The surface that this nanobody covered was made of two helical stretches and the loops beside them, a mixture of nonpolar, polar and charged side chains. It belonged to an AlpA family transcriptional regulator from Streptomyces.

The target's sequence was: MTTPHGRDGRPLVTTDLAAYSLGMTPKRFRDWARRRHLTPAGSRPNPARGQALALWDLADITDATQDKTPAGEQTPTHAA

The binder started as: QVKLEESGGGLVQAGGSLRLSCAASGSISSLLHVGWFRQAPGKEREFVADIFLIADKTYYADSVKGRFTIYRDNYKNTVYLQMNSLKPEDTAVYYCNALFRGRSPPYWGQGTQVTVSS

Co-folded model of the target and the binder:
């Protein structure tokens, strides 16, 4: 009852967990989401004070990654 | 070409246990989440449990916490839902679904019936 749910019925998740689901840091995830105009689906109070924590719908994140660009290809390197 | 196959449903008396399986096959390299949902007659489908496969984090609906356990078999591409202390209100069709990086919408299985008699 206290956790809001996304459109497929999963609980909404924090930015940290959303980023982890894509193999990204939270900073990279925020930039990624901003560029795709993806916005949080909800928020919750922050017990450590400050602004409310953003909550994300994992199905929205999945839809936003339809271009099939793996996270590992964002920083190509020369490797042996 | 991903397939999800649920199994393990059946009829059980209240207080009993069942283990459901969700076997994933096909192109599963980007698999991020497997979840369980259920739908009882005359009700909307509701979330039961989810496992975040990279971090092995689990999440449960309040109604099943302490009774149900979701876990995966690292040897197989299979996720289980262990259901203990079953109650008649747990009676439903149970569905697994999967979320993949870069693939939308979520993939759903066909469901398996769980019936708990009093």
């Amino acid at each position: 009852m206290t956790t809001p749910h996304g459109r497929d019925g999963r609980p909404l998740v924090t930015t940290d967990l959303a980023a982890y689901s894509l193999g990204m840091t939270p900073k990279r995830f925020r930039d990624w989401a901003r560029r795709r105009h993806l916005t949080p689906a909800g928020s919750r109070p922050n017990p450590a004070r400050g602004q409310a924590l953003a909550l994300w719908d994992l199905a929205d994140i999945t839809d936003a990654t339809q271009d099939k660009t793996p996270a590992g290809e964002q920083t190509p390197t020369h490797a042996a | 070409q991903v397939k999800l196959e649920e199994s393990g449903g059946g009829l059980v008396q209240a207080g009993g246990s069942l283990r459901l399986s969700c076997a994933a096959s096909g192109s599963i390299s980007s698999l991020l989440h497997v979840g369980w949902f259920r739908q009882a007659p005359g009700k909307e489908r509701e979330f039961v449990a989810d496992i975040f496969l990279i971090a092995d984090k689990t999440y449960y609906a309040d109604s099943v916490k302490g009774r149900f356990t979701i876990y995966r078999d690292n040897y197989k591409n299979t996720v289980y839902l262990q259901m203990n202390s079953l109650k008649p209100e747990d009676t439903a069709v149970y569905y697994c679904n999967a979320l993949f990086r870069g693939r939308s919408p979520p993939y759903w299985g066909q469901g398996t019936q769980v019936t708990v008699s009093s």

Every structure here, and every gain, loss or lack of change, was estimated by computer rather than measured. Residues were numbered straight along each chain, without an antibody numbering scheme.

At the outset, the binder's Phe37, Phe47, Asp50, Asn97 and Leu99 gathered around Arg10, in a target loop. CDR2 lay along the target helix bearing Leu17, Tyr20 and Ser21, while CDR1 and CDR3 reached the one bearing Leu58, Asp63 and Thr65. Each trial made its swaps in the incumbent, the best binder up to that point.

Trial 1, p.Asn97Arg, gave a predicted loss. In CDR3, Asn97 had hydrogen-bonded to the target's Arg10, and the variant could not be placed reliably on the target. A long, positive side chain probably crowded and repelled that arginine.

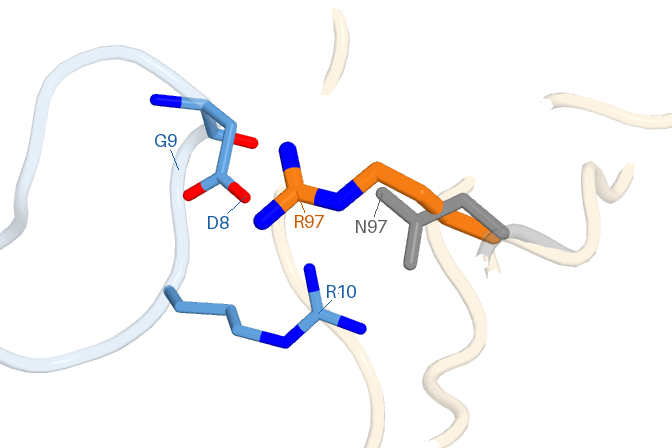
The p.Asn97Arg swap overlaid on the earlier pose, with the old side chain gray, the new one orange and the target's Asp8, Gly9 and Arg10 blue. Here and below, any dashes link polar atoms that lie close in one sampled model; the discussion ignores those that don't recur across predictions.

In trial 2, p.Phe52Glu + p.Tyr59Lys was expected to hurt. Both CDR2 rings had rested on the target's Leu17, with Phe52 also meeting its Ser21. No dependable pose emerged, perhaps because charges made poor partners for a leucine, though neither swap could be blamed alone.

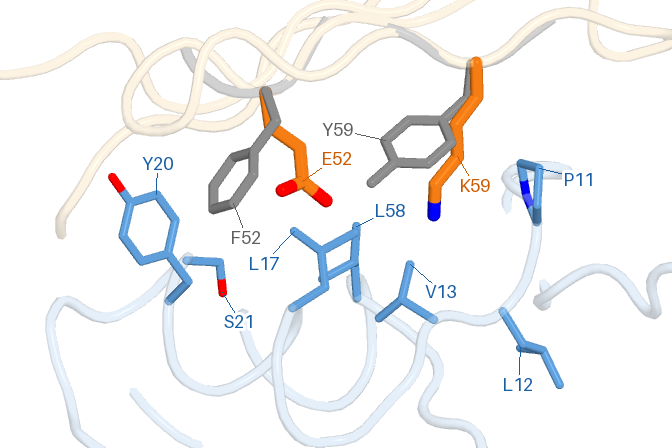
The p.Phe52Glu + p.Tyr59Lys swaps on the earlier pose, near target Pro11, Leu17 and Ser21.

Trial 3 brought p.His33Gln and no appreciable predicted change. This CDR1 position left the target's Leu58 for its Arg10 as the binder shifted, apparently an even trade.

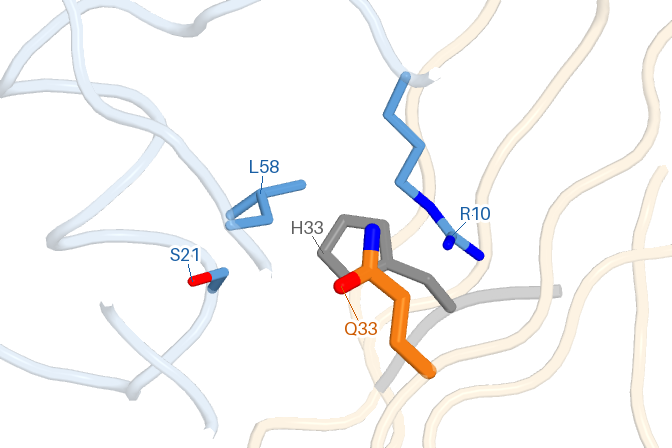
The p.His33Gln swap with target Arg10, Ser21 and Leu58.

With p.Phe52His + p.Gly102Tyr, trial 4 produced a predicted loss. The binder's Phe52 had covered target Leu17 and Ser21, and its Gly102 backbone had hydrogen-bonded to target Thr65. The new placement was uncertain. Either a more polar ring in CDR2 or a bulky replacement for CDR3's flexible glycine might have been responsible.

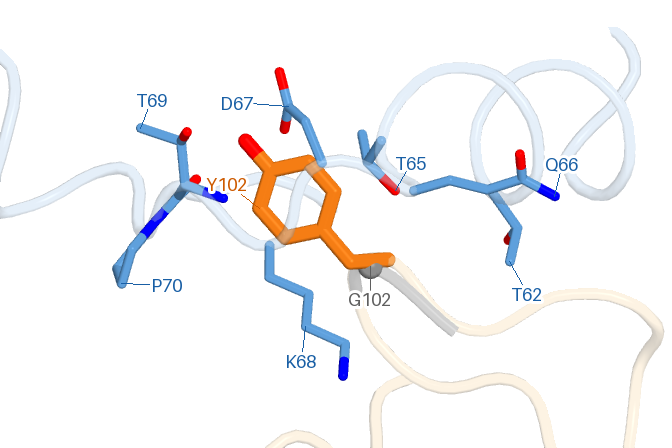
The p.Gly102Tyr swap on the earlier pose, near target Thr62, Thr65 and Gln66.

Trial 5, p.Phe52Thr, was predicted to be neutral. The smaller threonine kept contact with the target's Ser21 but gave up Leu17, suggesting that this incumbent could manage without the ring.

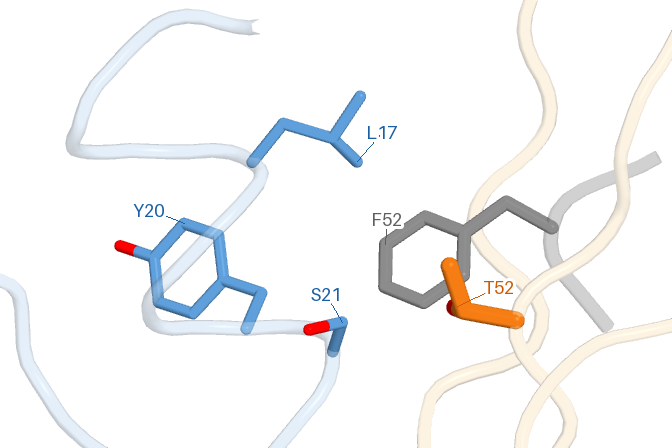
The p.Phe52Thr swap facing target Leu17, Tyr20 and Ser21.

Trial 6 combined p.Tyr59Lys + p.Arg101Tyr, for a predicted loss. The binder's Tyr59 had leaned on target Leu17, while its Arg101 had only grazed target Leu22 and Thr65. The variant had no trustworthy pose. Lysine at 59 had now appeared in two losing pairs, which made it a suspect without isolating it.

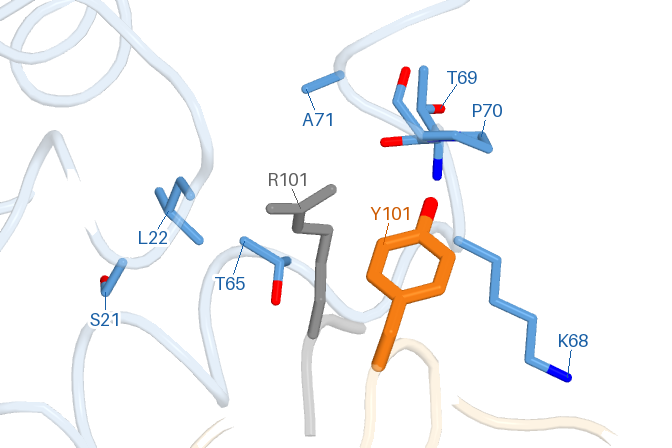
The p.Arg101Tyr swap on the earlier pose, near target Ser21, Leu22 and Thr65.

In trial 7, p.Phe100Tyr + p.Pro106Met was expected neither to help nor to hurt. The binder sat differently: position 100 lost its faint touch on target Thr62, and position 106 moved from target Asp8 to Leu58 and Thr62. Methionine found suitably nonpolar company, but with no net benefit.

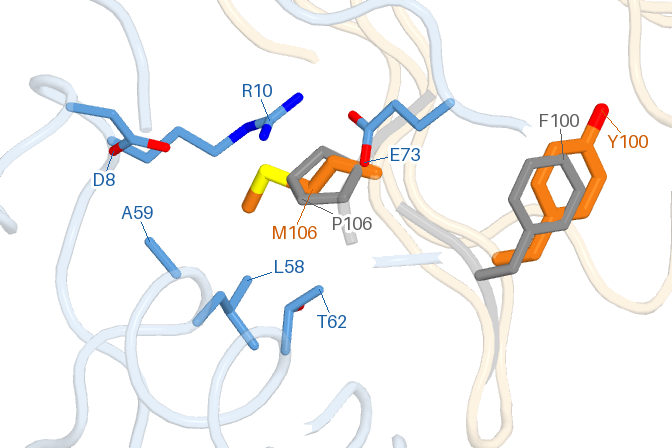
The p.Phe100Tyr + p.Pro106Met swaps near target Asp8, Leu58 and Thr62, with the old binder overlaid on the new pose.

Trial 8, p.Ala55Gly, left the prediction about level. Removing this CDR2 methyl group loosened contact with the target's Tyr20, while the backbone of the binder's Ile54 gained a hydrogen bond to that tyrosine, possibly in compensation.

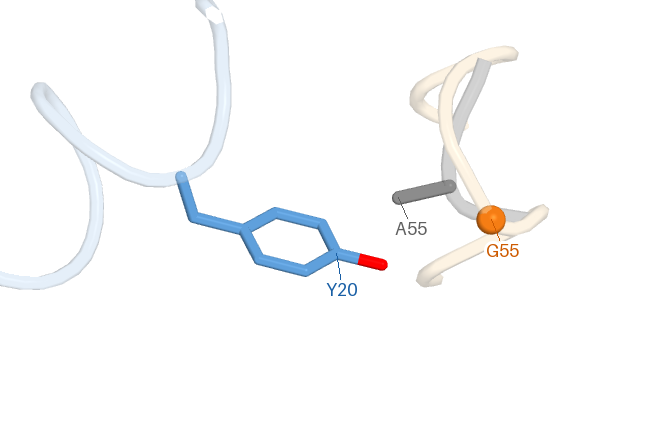
The p.Ala55Gly swap beside target Tyr20, in the new pose.

For p.Arg103Gly, in trial 9, the computed effect was also neutral. Arginine had skimmed the target's Thr62, and glycine skimmed Thr62, Asp63, Thr65 and Gln66, so this CDR3 side chain seemed to contribute little. The starting design remained the incumbent.

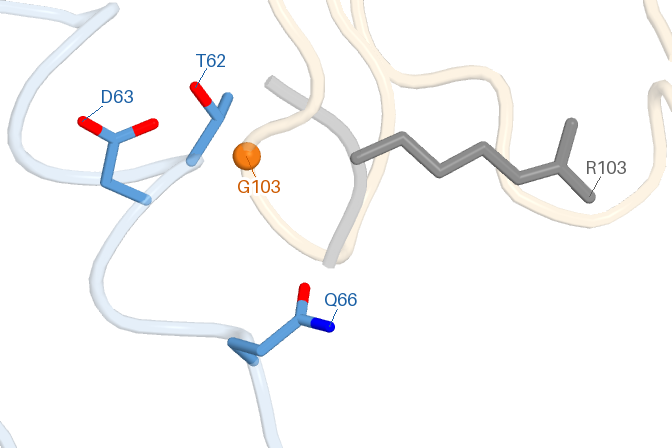
The p.Arg103Gly swap with target Thr62, Asp63 and Gln66, in the new pose.

Trial 10 introduced p.Tyr59Ile + p.Leu99Asp, and the predicted gain was large. Where Tyr59 had met the target's Leu17, isoleucine settled against its Pro11, a branched hydrocarbon on a nonpolar ring. Where Leu99 had pressed on target Arg10 and Leu58, aspartate only brushed Arg10 and Thr62, with no salt bridge despite its charge. The binder also shifted, bringing its Leu32 onto target Leu22. The pair alone could not show which swap deserved the credit, and both passed into the new incumbent.

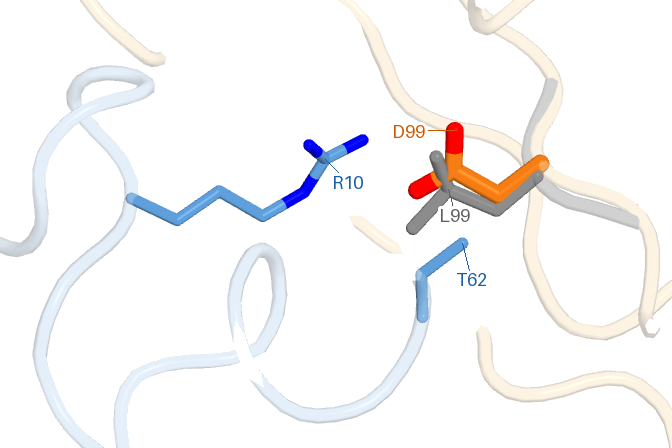
The p.Leu99Asp swap near target Arg10 and Thr62, in the new pose.

Trial 11, p.His33Ile + p.Arg103Ala, was expected to hurt. Histidine had lightly touched target Arg10 and Thr62, whereas isoleucine lay against Leu58, and binder position 103 stayed peripheral. The binder's Gly102 gained a backbone hydrogen bond to target Gln66, but its Leu32 came off target Leu22, which may have mattered more.

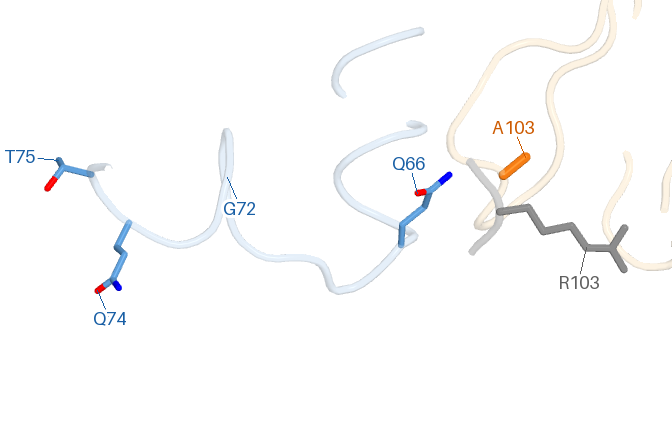
The p.Arg103Ala swap with target Gln66, Gly72, Gln74 and Thr75.

From p.Phe52Ile + p.Phe100Tyr, trial 12 returned a predicted loss. Isoleucine kept the target's Leu17 and Ser21 but missed Leu58, which the ring had reached in this incumbent. Binder position 100 remained marginal. Contacts appeared elsewhere, including a hydrogen bond from binder His33 to target Arg10, so the contacts did not clearly explain the result.

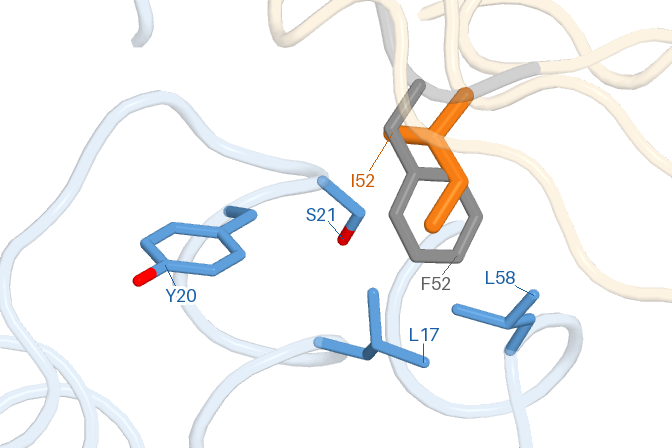
The p.Phe52Ile swap among target Leu17, Tyr20, Ser21 and Leu58.

Trial 13 paired p.His33Gln + p.Asp99Leu, with essentially no predicted change. Leucine turned light touches on target Arg10 and Thr62 into close contact, while glutamine, like histidine, hardly engaged. The binder's Leu32 again left target Leu22. Opposing effects might have cancelled, and the incumbent stayed.

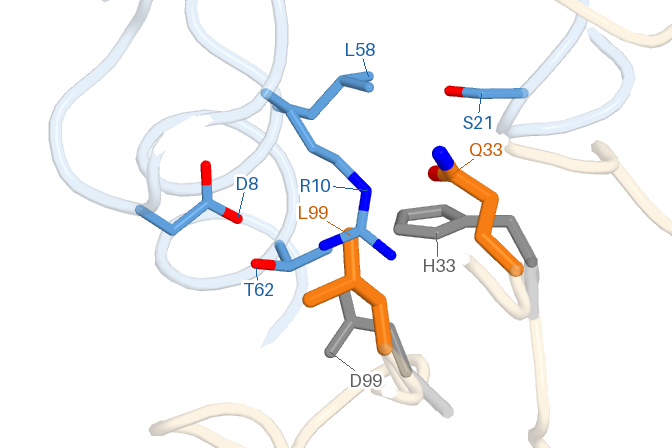
The p.His33Gln + p.Asp99Leu swaps with target Arg10, Ser21, Leu58 and Thr62.

In trial 14, p.Leu32Glu caused a large predicted loss. This CDR1 leucine had nestled against the target's Leu22, and with glutamate no reliable pose remained. Burying a carboxylate against a hydrocarbon, away from water, was the likely cost.

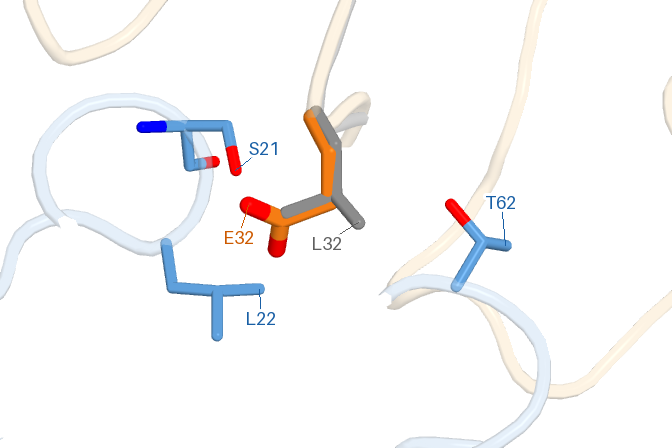
The p.Leu32Glu swap on the earlier pose, near target Ser21, Leu22 and Thr62.

Trial 15 made p.Asp99Leu alone, which was expected to help and gave a new incumbent. Replacing the loosely engaged aspartate, leucine fitted against target Arg10, Leu58 and Thr62, probably filling the space between their carbon atoms. As the pose adjusted, binder His33 hydrogen-bonded to target Ser21, binder Phe52 reached target Tyr20, and binder Leu32 moved from target Leu22 to Thr62. The binder's Lys57 let go of target Leu17, and its Arg101 lost a hydrogen bond to the target's Leu22 backbone.

This design differed from the start only by p.Tyr59Ile, so that swap earned the credit for trial 10. It differed from the trial 13 variant only at position 33, where histidine now appeared preferable to glutamine.

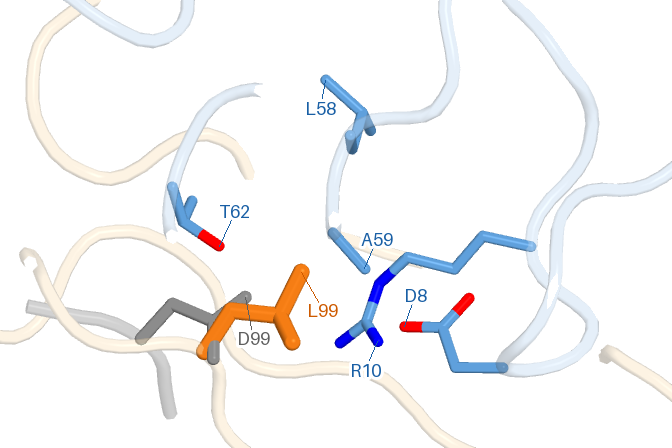
The p.Asp99Leu swap among target Arg10, Leu58, Ala59 and Thr62.

Trial 16, p.Asn97Glu + p.Leu99Phe, was expected to hurt badly. Glutamate replaced the hydrogen bond to target Arg10 with a salt bridge, but phenylalanine abandoned leucine's seat and merely grazed target Ser21, Leu22 and Thr62. The binder shifted, gaining some contacts but parting its His33 from target Leu58 and its Phe37 from target Gly9. The ring may have been too bulky, though the swaps were not separated; the salt bridge did not rescue the pair.

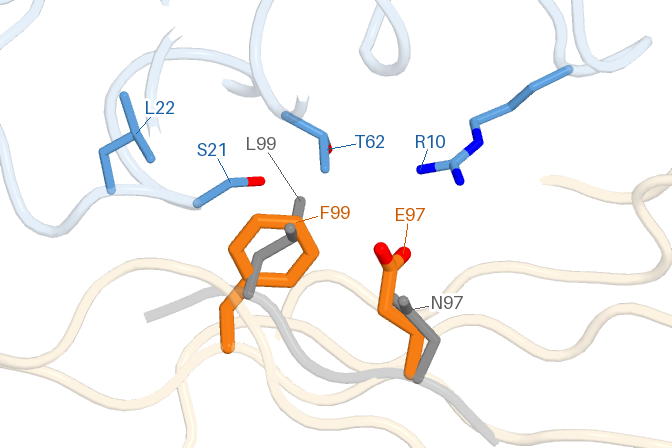
The p.Asn97Glu + p.Leu99Phe swaps near target Arg10, Ser21, Leu22 and Thr62, in the new pose.

In trial 17, p.Pro105Gly + p.Pro106Ser yielded a predicted gain, and both swaps joined the incumbent. Neither CDR3 proline had held a consistent contact in the previous incumbent. Now the glycine backbone hydrogen-bonded to target Asp63, and serine brushed target Asp8. Binder Leu32 regained target Leu22 and binder Asn97 added a backbone hydrogen bond to target Arg10, although a backbone bond between binder Gly102 and target Thr62 disappeared. Proline is rigid and lacks an amide hydrogen, so the swaps plausibly freed the loop to make better hydrogen bonds.

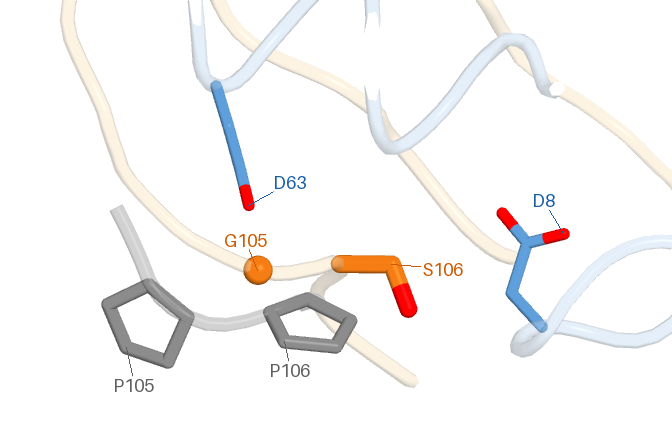
The p.Pro105Gly + p.Pro106Ser swaps with target Asp8 and Asp63.

With p.Leu32Gly + p.Ile54Ala, trial 18 showed a large predicted loss. Both original side chains had rested on the target's Leu22, and leucine also on Thr62. Glycine scarcely reached target Ser21, and alanine target Tyr20. Uncovering Leu22 probably cost more than binder Lys57 recovered by meeting target Leu17.

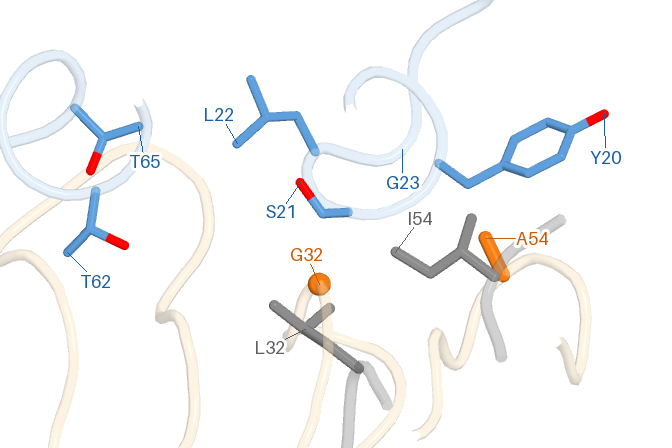
The p.Leu32Gly + p.Ile54Ala swaps near target Tyr20, Ser21, Leu22 and Thr62.

The best design overall was therefore the incumbent from trial 17, carrying p.Tyr59Ile + p.Pro105Gly + p.Pro106Ser. It had a confidently modelled interface and a large predicted gain over the start.

Its sequence was: QVKLEESGGGLVQAGGSLRLSCAASGSISSLLHVGWFRQAPGKEREFVADIFLIADKTIYADSVKGRFTIYRDNYKNTVYLQMNSLKPEDTAVYYCNALFRGRSGSYWGQGTQVTVSS

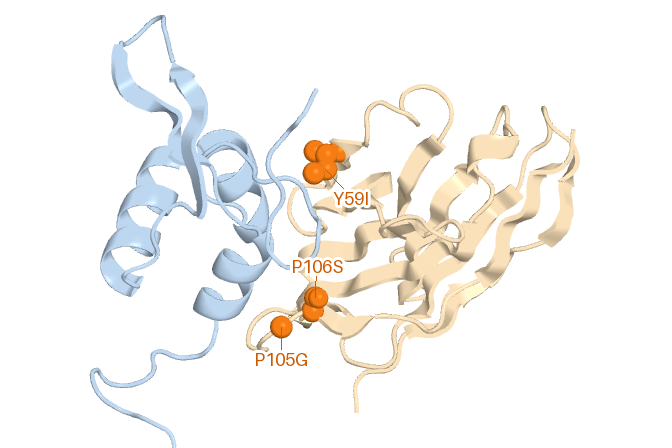
The whole final complex, with the target pale blue, the binder pale orange and the side chains that differ from the start as orange spheres.

So what did this target want from a binder? The predictions favored enclosing its Arg10 with the binder's aromatic Phe37 and Phe47, a salt bridge from Asp50, hydrogen bonds from Asn97 and a leucine at 99 that also reached target Leu58, Ala59 and Thr62. They favored branched nonpolar side chains at binder position 59, against target Pro11, and at 32 and 54, against target Leu22. The best model also kept the binder's Phe52 and His33 spanning the two helices, though alternatives had been tolerated in the starting design, and its CDR3 glycines at 102 and 105 offered backbone hydrogen bonds to target Thr65 and Asp63.

In the binder, the predictions argued against acidic residues at 32 or 99 and against arginine at 97. Less certainly, since these swaps came in pairs, they also disfavored lysine at 59, glutamate at 97 together with a large ring at 99, and trimming away the two side chains that covered the target's Leu22.